The target is an RCK C-terminal domain-containing protein, possibly just one domain of it: MGRPWEADPDTGFKKRLGKSAQELGATSTGPECPDIWELENGDIAVIGRDLTDSLGKRLPDGVSVSRDERLVVIPRRMLIAAKADIPHV

The starting design is a 92-residue minibinder: MSSDDYVVILFGSEDDPAARYAAAKAAAEVAPDAGSVLYVRPGGEVDLYDIDSDNRDVTLVAEETLSEDDADNPAVVLRTMADLLEDALESS

The binder's first strand pairs with target R70 to I74. Its first helix lies against target L51, R58 and P60, and its third helix covers target L79, I80, K83 and I86. Every structure and binding outcome here comes from computation, with nothing measured. Each mutant is built on and compared with the incumbent, the best design so far.

What does E to G at position 86 do? This third-helix glutamate touches target I80 and forms a salt bridge with target K83.

Prediction: It is expected to hurt, and the starting design stays. The complex cannot be modelled reliably. Glycine removes the charge pair and probably loosens the helix.

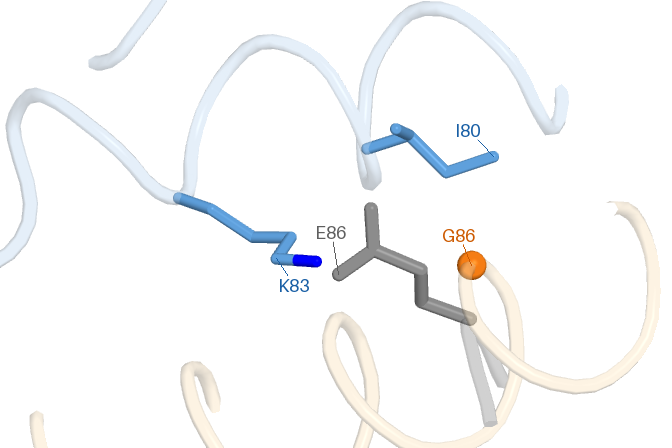
E to G at position 86 beside target I80 and K83, with the old side chain gray, the new orange and target residues blue. These views use one predicted model apiece and draw its polar contacts as dashes; the text counts only contacts that most of the models share.

What about F to H at position 11, E to Y at 14 and A to Q at 82? Binder F11 and E14 hydrogen-bond to the target backbone at R70 and S64 respectively, while binder A82 meets target L79 and K83.

Prediction: Binding is less likely, by the model. With no dependable structure, the three effects cannot be separated.

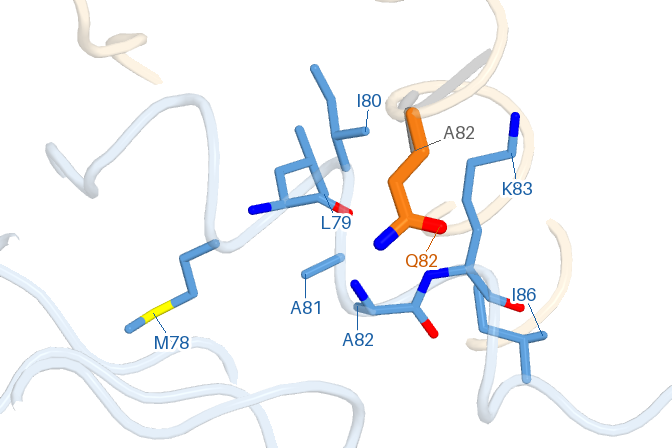
A to Q at position 82, overlaid on the earlier pose near target L79 and K83.

How do F to L at position 11 and P to L at 74 fare? Binder F11 pairs with target R70, and binder P74, in the third helix, rests against target D43 and I44.

Prediction: The pair is expected to hurt, and placement becomes uncertain. Either the aromatic ring or proline's rigidity may be missed.

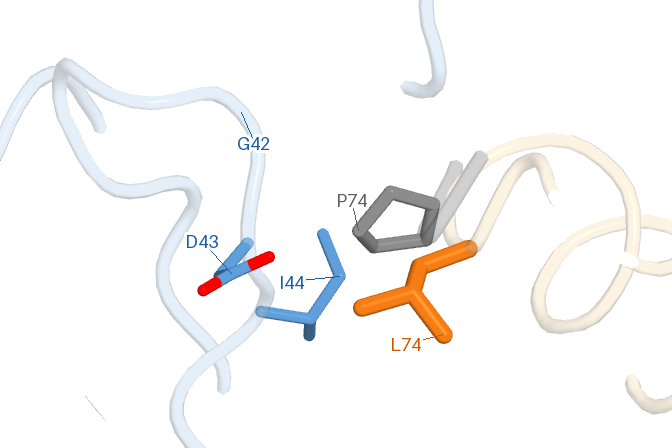
P to L at position 74, with target G42, D43 and I44.

What follows from V to T at position 8, a first-strand residue touching target L71 and V73?

Prediction: This swap is expected to help, and the mutant becomes the incumbent. Threonine keeps both contacts. Binder F11 gains target W5 and V46, and binder G12 bonds to target W5, though binder E14 loses its hydrogen bond. Threonine's valine-like shape probably preserves the strand while its neighbors settle differently.

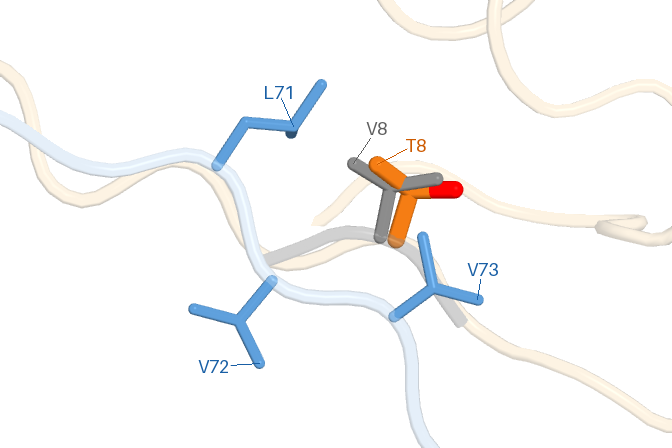
V to T at position 8, with target L71, V72 and V73.

What happens with P to Q at position 74, against target D43 and I44?

Prediction: The mutant is less likely to bind, by the model. Glutamine keeps those contacts and bonds to the backbone of target I44, but binder G12 loses its bond to target W5. Proline's shaping of the helix may matter more than an added hydrogen bond.

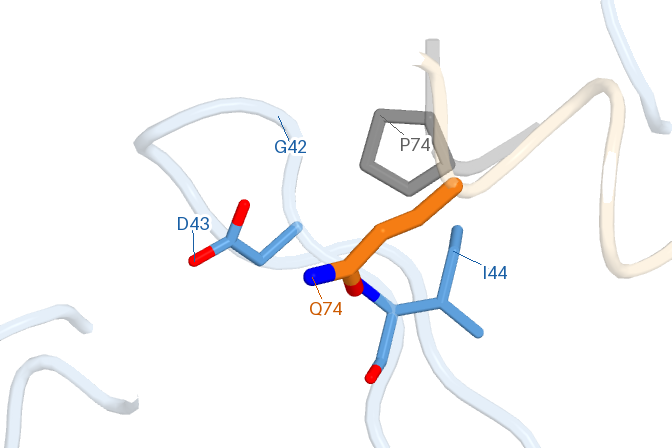
P to Q at position 74, with target G42, D43 and I44.

How does A to G at position 27 fare, where the first helix meets target L71?

Prediction: It is expected to hurt badly, and no reliable complex emerges. The methyl group probably both fills space and steadies the helix.

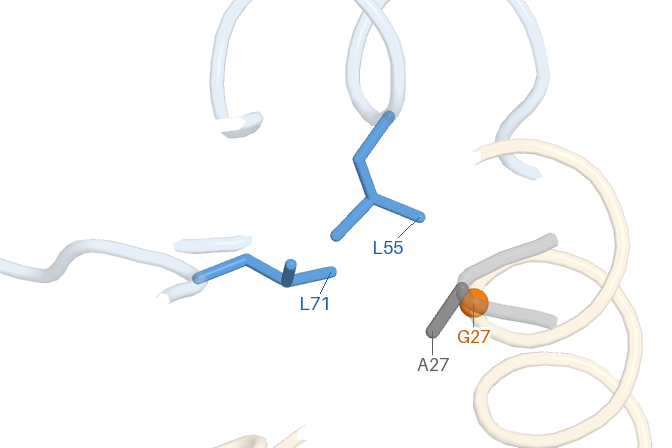
A to G at position 27, with target L55 and L71.

What about A to F at position 75, a third-helix residue that only grazes target I44 and I86?

Prediction: Expected binding is about the same, so the incumbent stays. The ring reaches target L17, E38, I44, I86 and P87, while binder D4 and P74 each lose a contact. Gains and losses may cancel.

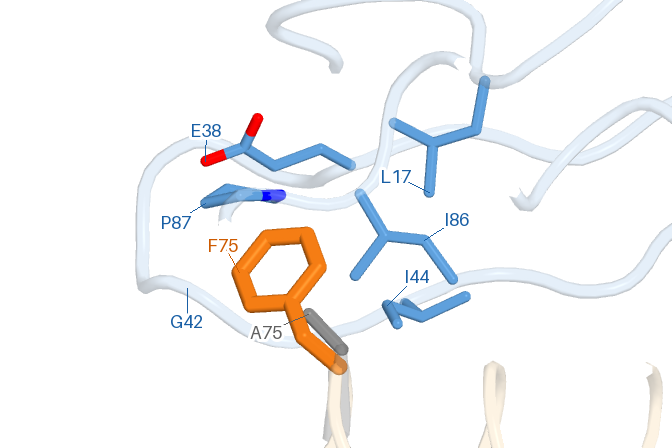
A to F at position 75, with target L17, E38, I44, I86 and P87.

What does I to K at position 9 do? This isoleucine pairs backbones with target V72 and leans on target I74.

Prediction: Binding becomes far less likely, by the model, which cannot place the binder with confidence. Lysine probably buries an unpartnered charge among hydrophobic side chains.

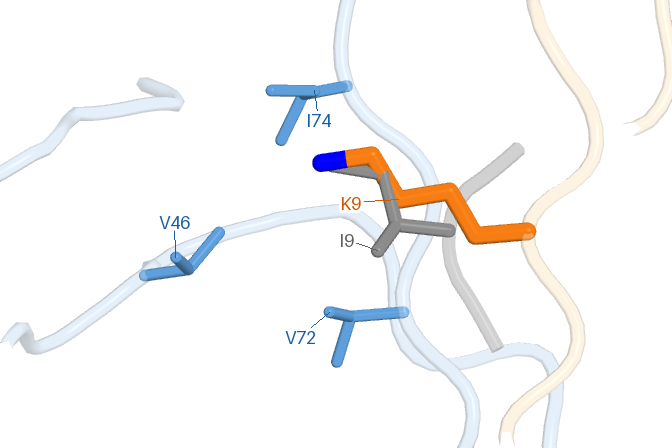
I to K at position 9, with target V46, V72 and I74.

How do T to Y at position 8 and A to Y at 75 combine? Binder T8 touches target L71 and V73, and binder A75 skims target I44 and I86.

Prediction: They are expected to hurt greatly, leaving no trustworthy structure. Position 75 tolerates phenylalanine, so crowding at 8 is the likelier cause, though it is not isolated.

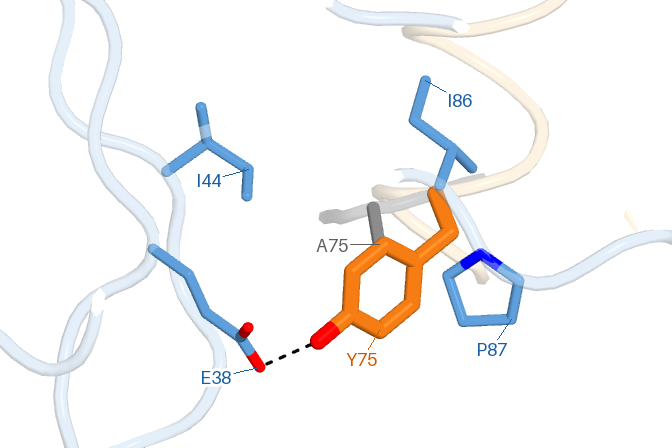
A to Y at position 75, with target E38, I44, I86 and P87.

What comes of L to Q at position 38, a second-strand residue in faint contact with target L79?

Prediction: Little change is expected, and the swap is not kept. Glutamine also scarcely reaches target L79, suggesting a peripheral position.

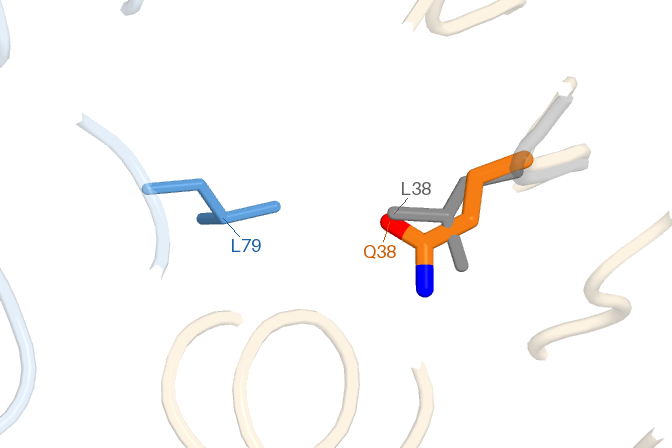
L to Q at position 38, with target L79.

What about D to L at position 4, R to M at 41 and P to V at 42? Binder D4 bonds through its backbone to target R76, binder R41 brushes target W5, and binder P42 contacts target P4 and W5.

Prediction: This mutant is far less likely to bind, by the model. Its placement is unresolved, and altered loop shapes are one possible cause.

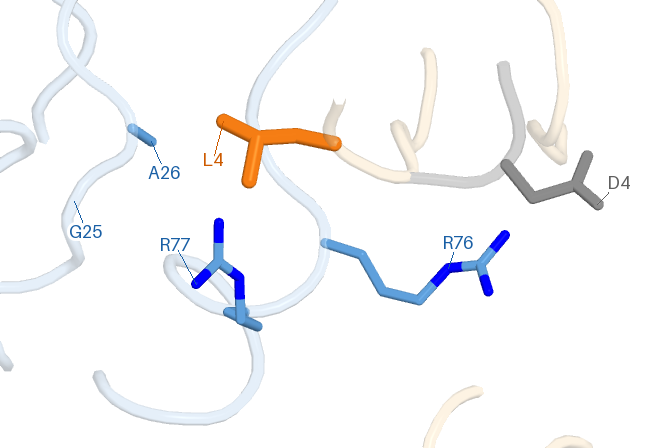
D to L at position 4, overlaid on the earlier pose near target A26, R76 and R77.

What do V to M at position 7 and E to P at 14 do? Binder V7 pairs with target I74 and touches target R76, while binder E14 grazes target V63 and S64.

Prediction: They are expected to hurt severely, with no convincing complex. Flexible methionine may suit the strand poorly, or proline may distort the loop.

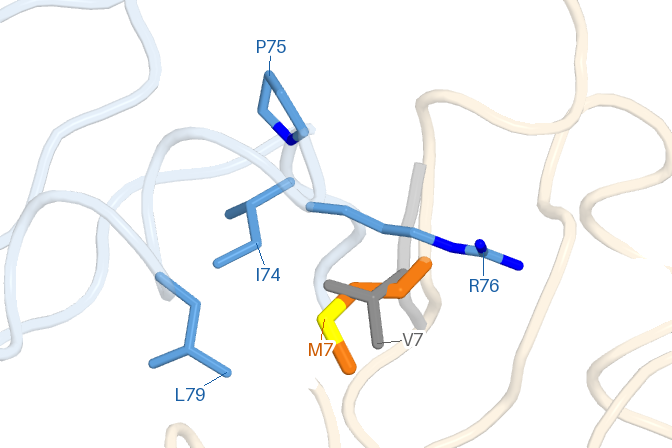
V to M at position 7, with target I74, R76 and L79.

How do T to I at position 8 and A to Q at 82 fare? The threonine meets target L71 and V73, and the alanine meets target L79 and K83.

Prediction: By the model, binding is much less likely and its geometry unclear. Both swaps add bulk where room may be scarce, and either could be responsible.

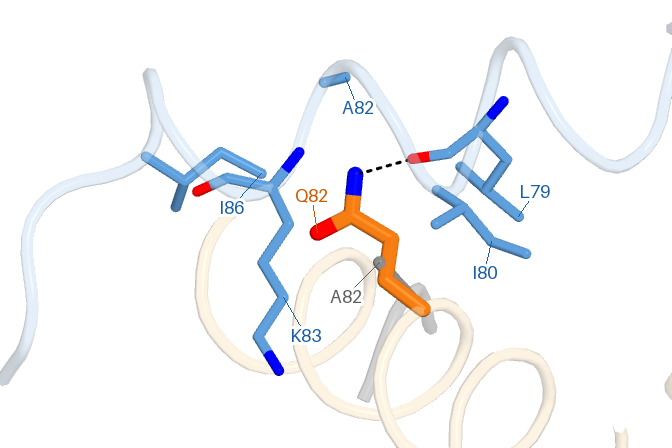
A to Q at position 82, with target L79, I80, K83 and I86.

What follows from L to I at position 10 and A to K at 23? Binder L10 contacts target L55 and L71, while binder A23, in the first helix, hardly reaches target L55 and L59.

Prediction: The pair is expected to help and is carried forward. Binder I10 keeps only target L71. The lysine spans target L59 and V63, bonds to the backbone of target S64 and forms a salt bridge with target E69. Its reach plausibly contributes, as may isoleucine's preference for strands.

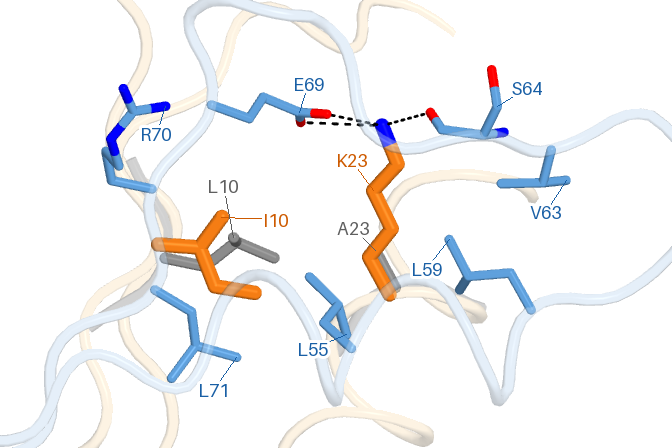
A to K at position 23 and L to I at 10, with target L59, V63, S64, E69 and L71.

What about Y to L at position 6, K to L at 23 and R to L at 79? Binder Y6 covers target V73 to P75, binder K23 makes the contacts just described, and binder R79 bonds to the target backbone at K83 and I86.

Prediction: Modelled binding hardly changes, and the incumbent stands. The leucines touch target V73 from position 6, target L59 and V63 from 23, and target K83, I86 and V89 from 79. Hydrophobic contact and less repulsion near target K83 may offset the lost polar bonds.

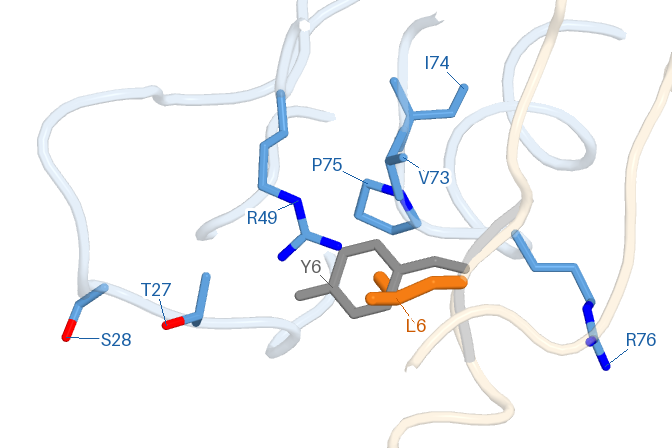
Y to L at position 6, with target R49, V73, I74 and P75.

How do V to L at position 7 and A to F at 22 combine? The valine engages target I74 and R76, and the alanine touches target P60.

Prediction: No clear difference is expected, so neither is kept here. Leucine extends to target L79, while phenylalanine finds no partner beyond target P60. The contacts do not explain the lack of gain.

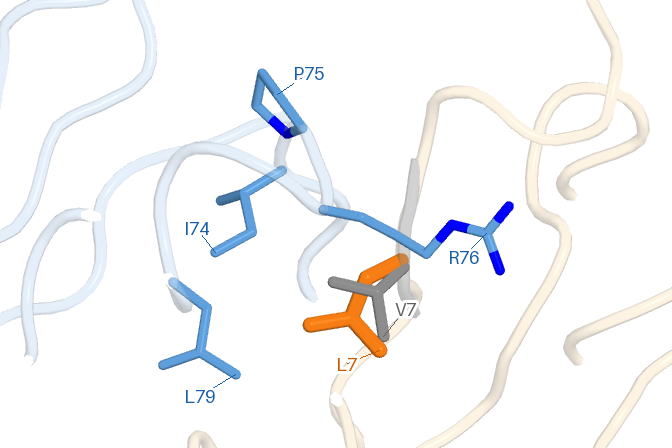
V to L at position 7, with target I74, R76 and L79.

What comes of V to M at position 7 and F to Y at 11? The old residues pair with target I74 and R70 respectively, and binder F11 also touches target V46.

Prediction: The swaps are expected to hurt greatly, and the binder has no reliable placement. Methionine is again suspect, but tyrosine's hydroxyl may also fit poorly beside target V46.

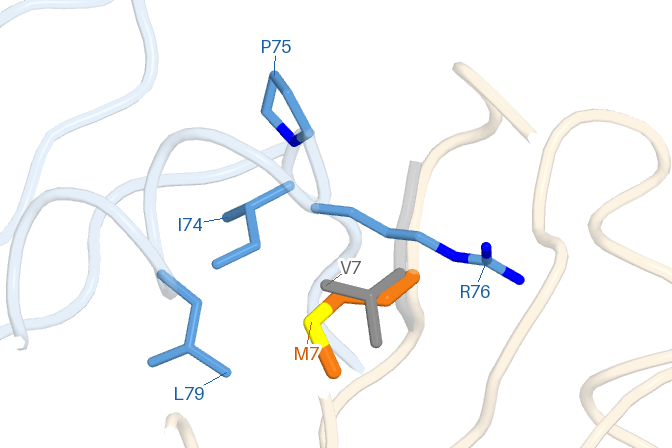
V to M at position 7, with target I74, P75, R76 and L79.

What do M to Q at position 1, D to G at 4 and Y to E at 6 do? In the incumbent, the first two lack stable target contacts, and the tyrosine lies over target V73 to P75.

Prediction: Binding is more likely, by the model, and this mutant takes over. Binder G4 bonds through its backbone to target R76. Binder E6 forms a salt bridge with target R49, replacing the one from binder D33. A better-placed charge and a more flexible loop could both contribute.

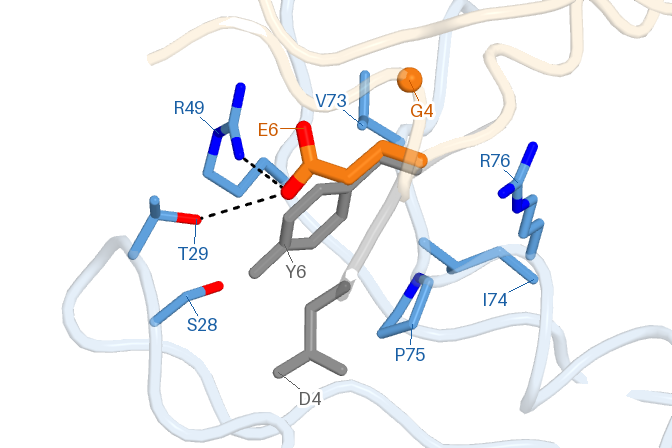
Y to E at position 6 and D to G at 4, with target R49, V73 and R76.

How do V to L at position 7 and S to A at 91 fare? The valine touches target I74 and R76, while the serine has no lasting target partner.

Prediction: They are expected to help, and both are kept. Leucine again reaches target L79, as binder L85 now does, and binder S36 bonds to target R76. Alanine stays off the interface but may stabilize the third helix. Leucine brings no gain alongside binder F22, so it cannot take sole credit.

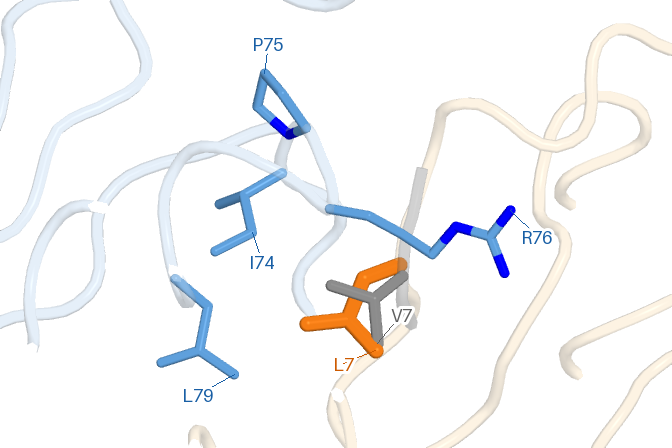
V to L at position 7, with target I74, P75, R76 and L79.

This mutant is the best overall, and far more likely to bind than the start, by the model: QSSGDELTIIFGSEDDPAARYAKAKAAAEVAPDAGSVLYVRPGGEVDLYDIDSDNRDVTLVAEETLSEDDADNPAVVLRTMADLLEDALEAS

It carries Q1, G4, E6, L7, T8, I10, K23 and A91.

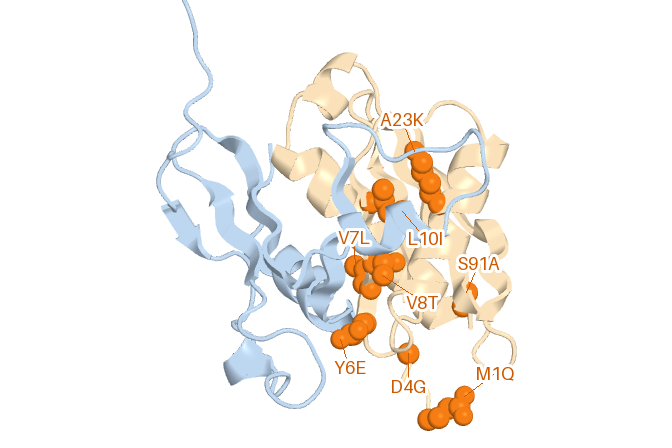
The final complex, with the target pale blue, the binder pale orange and side chains changed from the start as orange spheres.

The predictions favor a binder strand paired with target R70 to I74 and flanked by two helices. Along that strand they favor compact threonine at 8 and hydrophobic isoleucine at 9. Combined swaps also support glutamate at 6 facing target R49, leucine at 7 reaching target L79, isoleucine at 10 and phenylalanine at 11. In the binder's helices they favor alanine at 27, proline at 74, glutamate at 86 beside target K83 and, less certainly, a long side chain at 23 and a small one at 82.

They argue against lysine at binder position 9, glycine at 27 or 86, and replacing the proline at 74. Methionine at 7 and extra bulk at 8 also look risky, though both appear only alongside other swaps. Added contact alone, as at 75, need not improve predicted binding.